Target, HicB-like antitoxin of toxin-antitoxin system domain-containing protein: MGGARTMDYPVLLTPDDNNTIRVSFPDFPEAHTFGDTTDEALVRAKDALATVIDAYIKDRRPVPRPSTRTADHLVRLPALTCSKIQLYETMRVRKVRKSDLAKLLNWHLPQVDRLIDVHHDSRLDQIEAAFSAMGKRLIFSVEDFEADSIKRALQASTRAAKATPRSRRTVRGRKAGAASTR

Starting nanobody binder: EVQLQASGGGFVQPGGSLRLSCAASGYTFSDYDSGWFRQAPGKEREFVSAIVSGGGERTYYADSVKGRFTISRDNSKNTVYLQMNSLRAEDTATYYCAPPTKRPHLIFAGVFDYWGQGTQVTVSS

Predicted structure:
């Protein structure tokens, strides 16, 4: 599949007797974090994933793909982070060192370091240039995230159209000003 | 730089007890959660126990050791301890104390040089 796959890592939240939560990561069994509430635990889980993946990249290890394991919670990595992981994995598989990529792009080494630093806000055009230097192109796809947001937008459009005669108002064409529920 | 020195392992019979110690240096020990992992031959490192930084003692245990093991820390000695009671054959492993990460509340058994050699615990009848 050529489309970019979002990296939704399963996480397991295990309550302890003291109303605290241990977070474990099926794809990174050596990582654990903790929180006093579900919300805190999930915030720390997201931060932990970024930190663990950064350590894998720095140690030049393969980054595990998200397992298909059923879990109560999924932690989605941002699209930029996913592209950085894929860039790193492309370099690793093709045995392209950071210095090699810097030469190909006519860049200084720190610019390449930042491209695979999951904590750095890199420009998409620089990531695309790096992939292109290795003979690859990014392909993007967008999918519905929450069906309820689409349903709410359609319901809002129906309410707005209520002031008009009963005619064929099922034609979609109006952009409802529905905000994402995120 | 960061160094972790685990000790206190040994050979014991089932039902016996051992107390492990891990002296840490090269970082501000009191700012970080600490913990123990173990690794049996041919297996991945697995979580054993963790203790939170910052005063109020919150501890976490793997289900397999809960009620038998007790973790503690002494920030003045930069040392974390694991009291292991009612030892079983399946507790046989090399025990490692967890290195610090960039996140104080993340316990991560990554591949870092400063894991040290760990301390061997062997439980056999």
């Amino acid at each position: 599949m050529g489309g970019a796959r979002t990296m939704d890592y399963p996480v397991l939240l295990t309550p302890d007797d003291n109303n605290t939560i241990r977070v474990s990561f099926p794809d990174f069994p050596e990582a654990h974090t903790f929180g006093d509430t579900t919300d805190e635990a999930l915030v720390r889980a997201k931060d932990a994933l970024a930190t663990v993946i950064d350590a894998y990249i720095k140690d030049r290890r393969p980054v595990p793909r998200p397992s298909t394991r059923t879990a109560d919670h999924l932690v989605r990595l941002p699209a930029l982070t996913c592209s950085k992981i894929q860039l790193y994995e492309t370099m690793r598989v093709r045995k392209v060192r950071k210095s090699d990529l810097a030469k190909l792009l006519n860049w200084h080494l720190p610019q390449v370091d930042r491209l695979i630093d999951v904590h750095h806000d890199s420009r998409l055009d620089q990531i695309e240039a790096a992939f292109s230097a290795m003979g690859k192109r990014l392909i993007f796809s967008v999918e519905d995230f929450e069906a309820d947001s689409i349903k709410r937008a359609l319901q809002a459009s129906t309410r707005a159209a209520k002031a008009t005669p009963r005619s064929r108002r099922t034609v979609r064409g109006r952009k409802a000003g529905a905000a994402s529920t995120r | 730089e960061v160094q972790l020195q685990a000790s206190g392992g040994g050979f014991v019979q089932p039902g016996g007890s051992l107390r492990l110690s891990c002296a840490a240096s090269g970082y501000t020990f009191s700012d970080y959660d600490s913990g123990w992992f173990r690794q049996a031959p041919g297996k991945e490192r697995e979580f054993v126990s963790a203790i939170v930084s910052g005063g109020g003692e919150r501890t976490y245990y793997a289900d397999s050791v809960k009620g038998r093991f007790t973790i503690s820390r002494d920030n003045s000695k930069n040392t974390v301890y694991l009291q292991m009671n009612s030892l079983r054959a399946e507790d046989t492993a090399t025990y490692y104390c967890a290195p610090p990460t960039k996140r104080p509340h993340l316990i991560f058994a990554g591949v870092f040089d400063y894991w040290g050699q760990g301390t061997q615990v062997t439980v056999s009848s």

All structures here are predicted, and every binding outcome is computed from them rather than measured.

## Design 1

The binder, numbered sequentially along its chain, takes A to E at position 50, R to T at 103 and F to Q at 108. Originally, A50 rests on target F34, R103 touches target T51 and salt-bridges to D47, and F108 lies against target E30, A31, V52 and A55.

Carrying these mutations, the binder forms a far weaker predicted interaction than the starting design. No reliable pose emerges. Lost nonpolar packing, a lost salt bridge and a charge beside target F34 could all contribute.

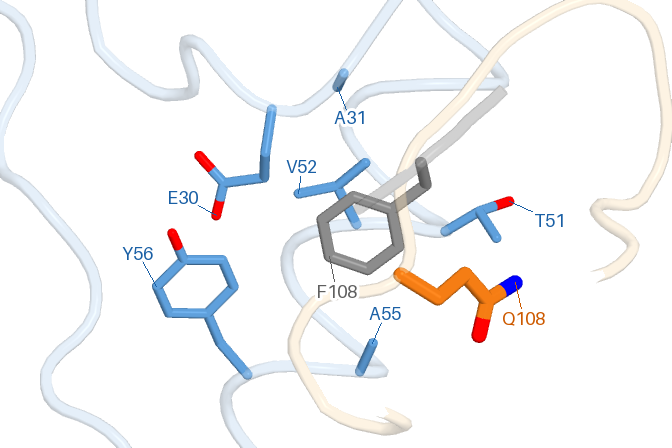
F to Q at position 108, overlaid on the earlier pose, with the old side chain gray, the new one orange and target E30, A31, V52 and A55 blue. Dashes in these pictures mark polar contacts in a single prediction; the text counts only contacts that most of the models share.

## Design 2

The starting binder takes V to T at position 52, L to V at 106 and I to L at 107. Its V52 has no steady contact. In CDR3, L106 touches target A48 and T51, while I107 packs against target F34 and shares a backbone hydrogen bond with H32.

As a result, predicted affinity is gained, and all three mutations carry forward. The new residues repeat the old contacts. Elsewhere, binder K102 and H105 gain packing with target H119 and D47 respectively, while binder F37 and R103 lose it with E30 and T51. The reshaped side chains may seat the loop better, but no single mutation can be credited.

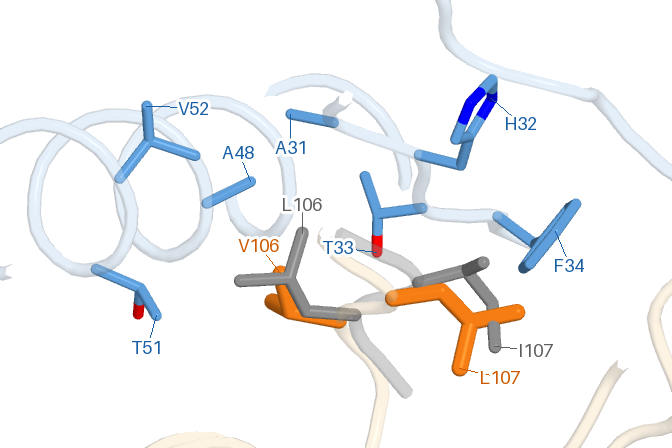
L to V at position 106 and I to L at 107, beside target H32, F34, A48 and T51.

## Design 3

The mutation is D to L at position 33, in CDR1, where the aspartate only grazes target F34.

This variant shows about the same predicted binding as the best design so far and is not kept. Binder L33 now packs against target F34, but binder L107 stops doing so, suggesting that one contact simply replaces another.

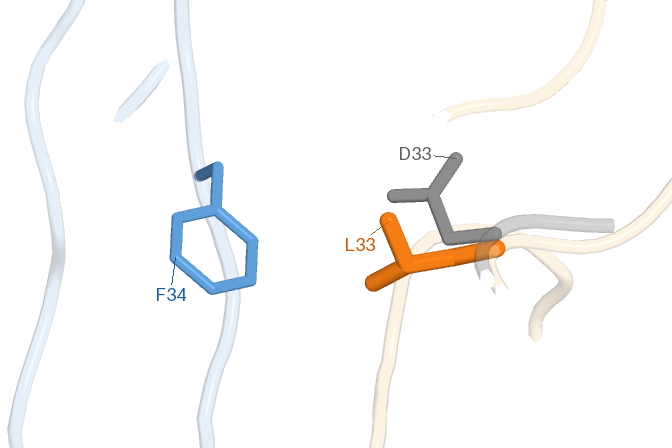
D to L at position 33, beside target F34.

## Design 4

The mutation is F to R at position 112, a CDR3 site with no lasting target contact.

With arginine tried here, modelled binding rises, and the mutation is kept. Binder R112 lies against target D59 and forms a salt bridge with it. The long, positive side chain probably reaches an acidic partner that phenylalanine cannot use.

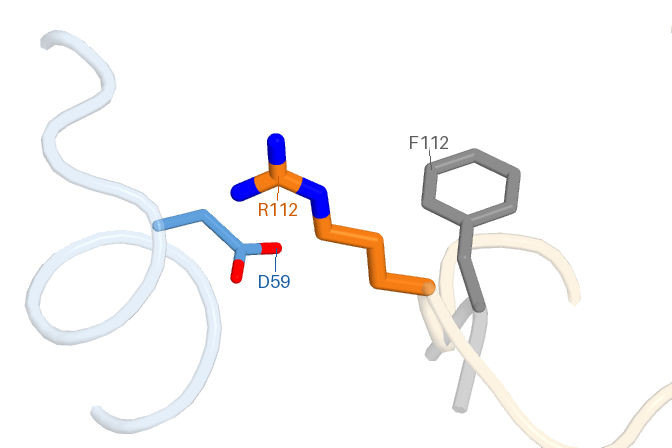
F to R at position 112, beside target D59.

## Design 5

CDR3 takes R to K at position 103, D to G at 113 and Y to R at 114. By now, binder R103 only brushes target D47, T51 and H119, and the other two have no steady partner.

The predicted outcome is a gain of affinity, making this the best design so far. Binder K103 packs against target D47, G113 and R114 remain unengaged, and F108 loses contact with target Y56. Lysine may fit better, or the added net positive charge may suit this acidic surface, but the effects are not separated.

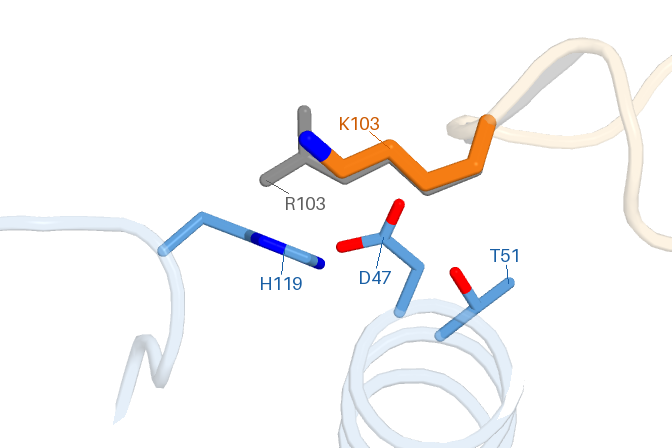
R to K at position 103, beside target D47, T51 and H119.

## Design 6

The mutations are G to S at position 56, E to G at 57 and A to L at 109. The first two sites, in CDR2, make no steady contact. Binder A109 rests on target E30, and their backbones share a hydrogen bond.

This variant is predicted to be a far weaker binder than the best design so far. Binder L109 retains both interactions and the CDR2 sites gain none, so the contacts do not explain the loss.

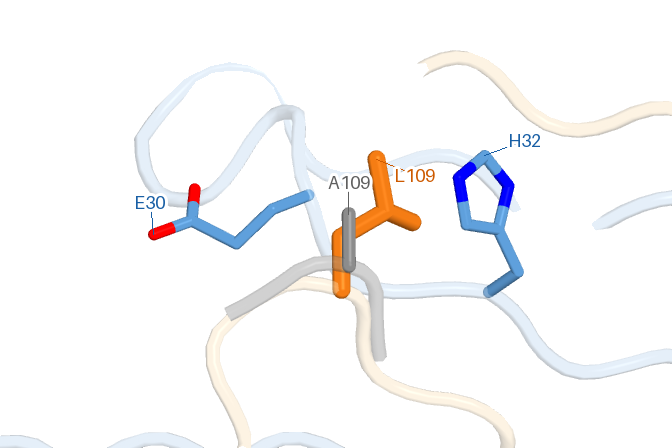
A to L at position 109, beside target E30 and H32.

## Design 7

G to S at positions 55 and 56 accompanies A to L at 109. Neither glycine holds a target contact, whereas the alanine bonds to the backbone of target E30.

Carrying these mutations, the binder is expected to interact far more weakly than the best design so far. Its L109 only skims target E30, although its Y60 and F108 gain contact with target D16 and A31 respectively. Leucine may fit poorly, or the serines may restrict CDR2.

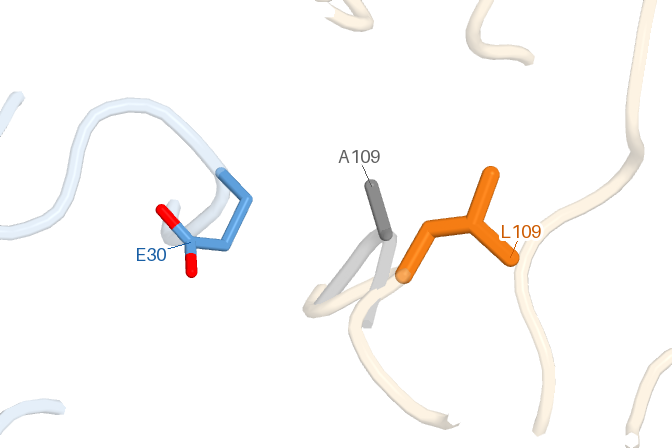
A to L at position 109, beside target E30.

## Design 8

The mutations are D to T at position 31, G to S at 56 and A to L at 109. Of the original binder residues, only A109 steadily engages the target, at E30.

As a result, much predicted affinity is lost. Binder L109 keeps the packing and backbone bond, while T31 and S56 find no partner. The contacts offer no explanation, but the recurring mutations at 56 and 109 are both suspects.

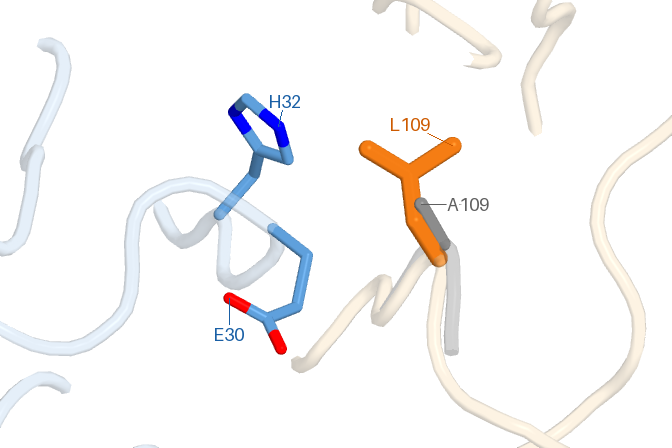
A to L at position 109, with target E30 and H32.

## Design 9

A to L at position 109 is made alone, replacing the alanine that packs and hydrogen-bonds with target E30.

This variant is dropped, as it binds far worse in the prediction. Leucine alone is therefore enough for a large loss, and it probably accounts for the preceding three as well. Both interactions with target E30 persist, leaving the cause unclear, though the larger side chain may strain the loop.

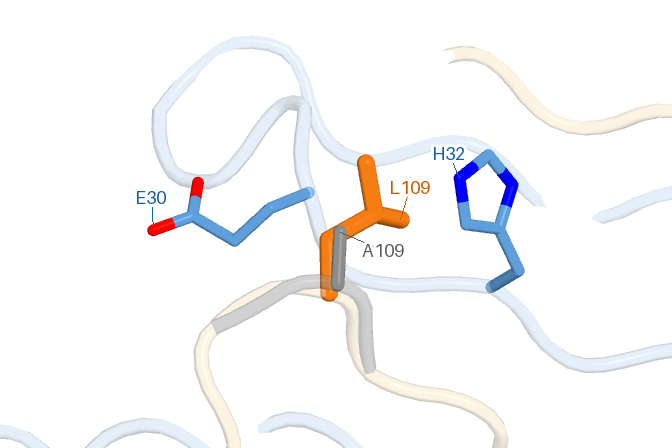
A to L at position 109, near target E30 and H32.

## Design 10

The mutation is L to D at position 107, where leucine leans on target F34 and pairs with the backbone of H32.

With aspartate tried here, modelled binding drops steeply. The binder has no dependable pose. A short, charged side chain is probably a poor partner for an aromatic ring, and burying it would cost favorable interactions with water.

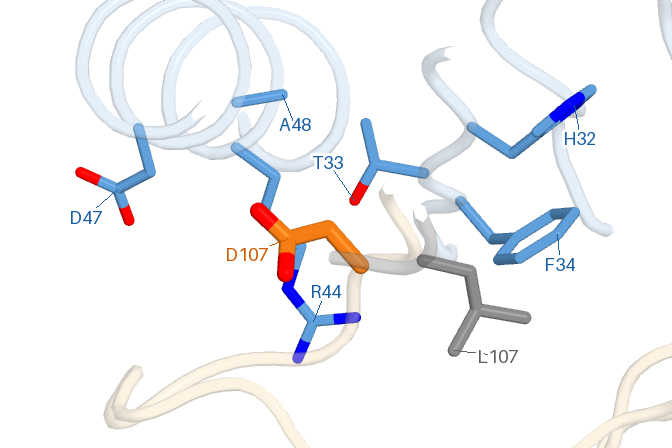
L to D at position 107, overlaid on the earlier pose, with target H32, F34, R44 and D47.

## Design 11

CDR3 takes H to P at position 105, V to L at 106 and L to I at 107. Binder H105 touches target R44 and D47, hydrogen-bonds to D47 and has a backbone hydrogen bond with T33. Binder V106 meets target A48 and T51, and L107 meets H32 and F34.

The predicted outcome is a large loss of affinity. The pose shifts: binder P105 retains only target R44, L106 and I107 merely graze target H32 and T33, and binder F37, K103 and F108 lose packing. Proline, which restricts the backbone and lacks an amide hydrogen, is the likeliest cause, since the other mutations restore starting residues, but it is not tested alone.

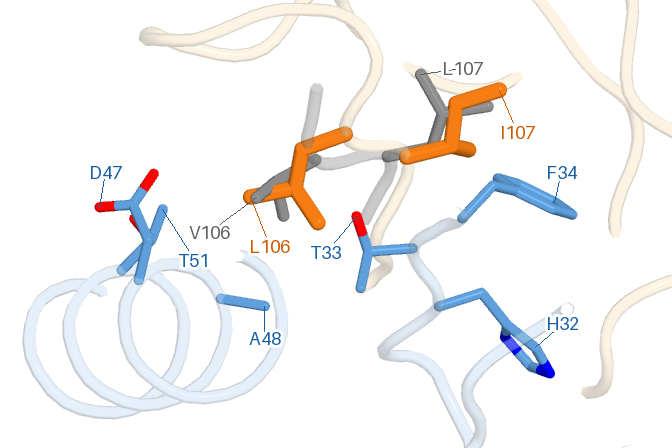
V to L at position 106 and L to I at 107, with target H32, T33, F34, A48 and T51.

## Design 12

The mutations are R to Y at position 58, K to N at 102 and G to R at 110. Binder R58 touches target T20 and salt-bridges to D36, K102 rests on target H119, and G110 brushes target E30 and D59.

This variant is computed to be a far weaker binder than the best design so far. Binder Y58 meets target N18 and T20 without the salt bridge, and N102 hydrogen-bonds to target T51 and H119. Binder R110 lies against target E30 and the like-charged R61. Poorer charge pairing plausibly outweighs the new contacts.

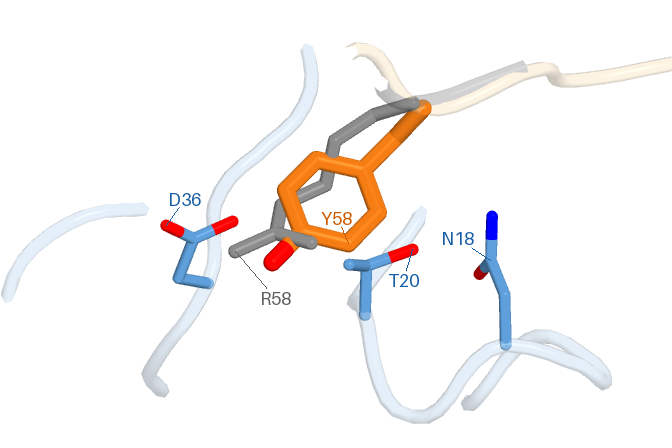
R to Y at position 58, beside target N18, T20 and D36.

## Design 13

The mutation is H to R at position 105, where histidine engages target T33, R44 and D47.

Carrying arginine, the binder forms a far weaker predicted interaction than the best design so far. The backbone bond with target T33 survives, but contact with D47 disappears and the new positive charge sits against target R44. Repulsion and the lost hydrogen bond likely explain the result.

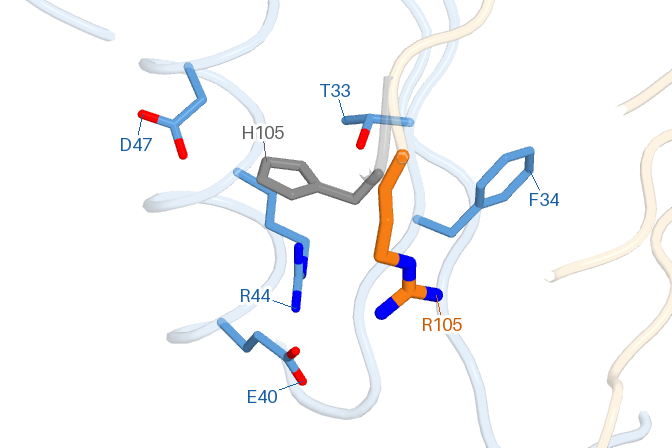
H to R at position 105, beside target T33, R44 and D47.

## Design 14

CDR3 takes T to N at position 101, L to P at 107 and F to Y at 108. Binder T101 grazes target T51, L107 engages target H32 and F34, and F108 covers target E30, V52 and A55.

As a result, predicted affinity falls sharply. Binder N101 still grazes target T51, P107 keeps F34 but loses the H32 backbone bond, and Y108 makes only glancing contacts. In the shifted pose, binder D33, K103 and H105 gain polar interactions, while F37, F47 and R58 lose packing. Proline may break the backbone pairing, and tyrosine's hydroxyl may not suit a largely nonpolar patch.

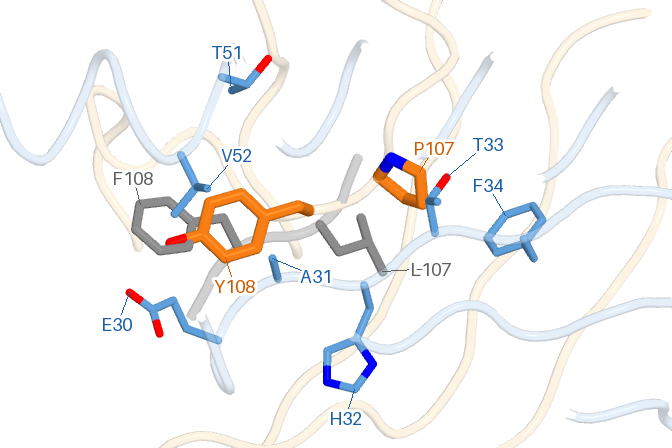
F to Y at position 108 and L to P at 107, with target E30, H32, F34 and V52.

## Design 15

The mutations are D to Q at position 33, R to K at 58 and L to Y at 107. Binder D33 has no steady partner, R58 meets target T20 and D36, and L107 meets target H32 and F34.

This variant is set aside, with far worse predicted binding. Binder Q33 stays unengaged, and K58 keeps the salt bridge to target D36 but loses T20. Binder Y107 retains leucine's contacts and adds packing against target H32, yet binder F37, A50 and K102 lose theirs. The bulky ring may displace its neighbors, although its effect is not isolated.

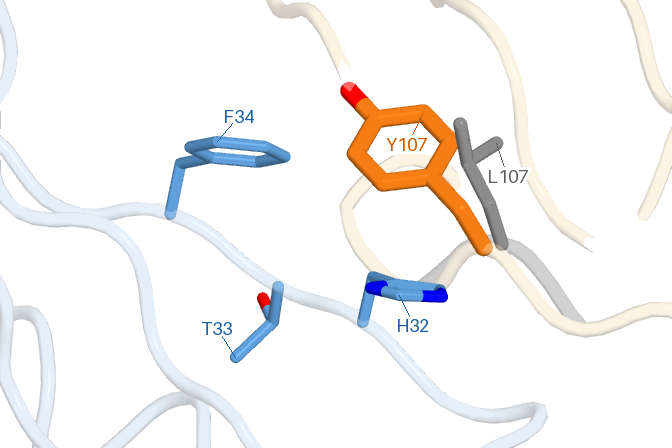
L to Y at position 107, beside target H32, T33 and F34.

## Design 16

CDR3 takes L to V at position 107, G to N at 110 and R to Q at 112. Binder L107 engages target H32 and F34, G110 skims target E30 and D59, and R112 salt-bridges to D59.

With these mutations tried, modelled binding drops far below that of the best design so far. Binder V107 keeps leucine's contacts, but N110 and Q112 hold none. The missing salt bridge is a likely contributor, despite new packing of binder F47 on target R22 and binder F108 on target A31.

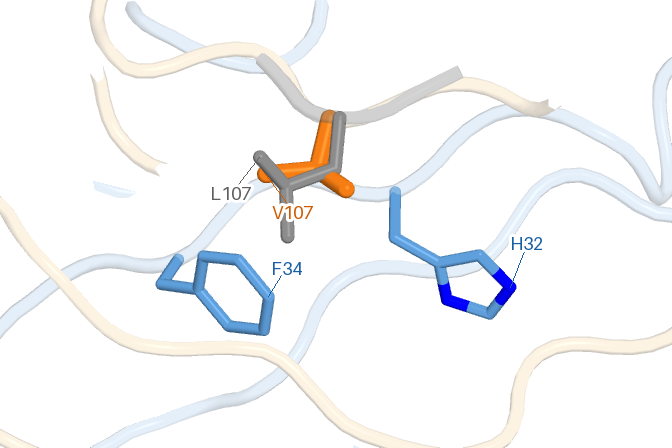
L to V at position 107, beside target H32 and F34.

## Overall best design

Design 5, which includes the mutations of designs 2 and 4, has a confidently modelled interface and far better predicted binding than the start.

Its sequence: EVQLQASGGGFVQPGGSLRLSCAASGYTFSDYDSGWFRQAPGKEREFVSAITSGGGERTYYADSVKGRFTISRDNSKNTVYLQMNSLRAEDTATYYCAPPTKKPHVLFAGVRGRWGQGTQVTVSS

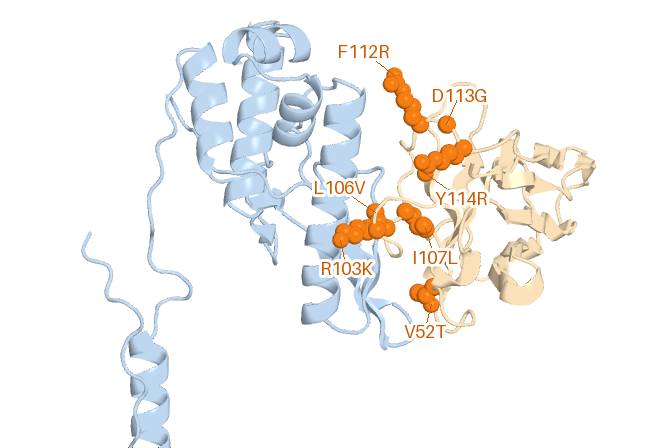
The final complex, with the target pale blue, the binder pale orange and side chains that differ from the start as orange spheres.

## What this target wants

The predictions favor a CDR3 whose positions 105, 107 and 109 make backbone hydrogen bonds with target T33, H32 and E30. The preferred side chains are histidine at 105 beside target R44 and D47, valine at 106 on A48 and T51, leucine at 107 on F34, phenylalanine at 108 over V52 and A55, and a small alanine at 109. Binder F37, F47, A50 and Y60 add mostly aromatic packing around target H32 and F34.

Around this core, the predictions favor complementary charges: binder R58, K66, K103 and R112 face target D36, D16, D47 and D59, and binder D63 faces target R22. Of these, only R112 has its benefit shown by a single mutation.

The clearest things to avoid are arginine at 105, aspartate at 107 and leucine at 109, each enough for a large predicted loss. Combined mutations also argue, less firmly, against proline at 105 or 107, tyrosine at 107, more polar residues at 108, a positive charge near target R61, and giving up the salt bridges to target D36 or D59.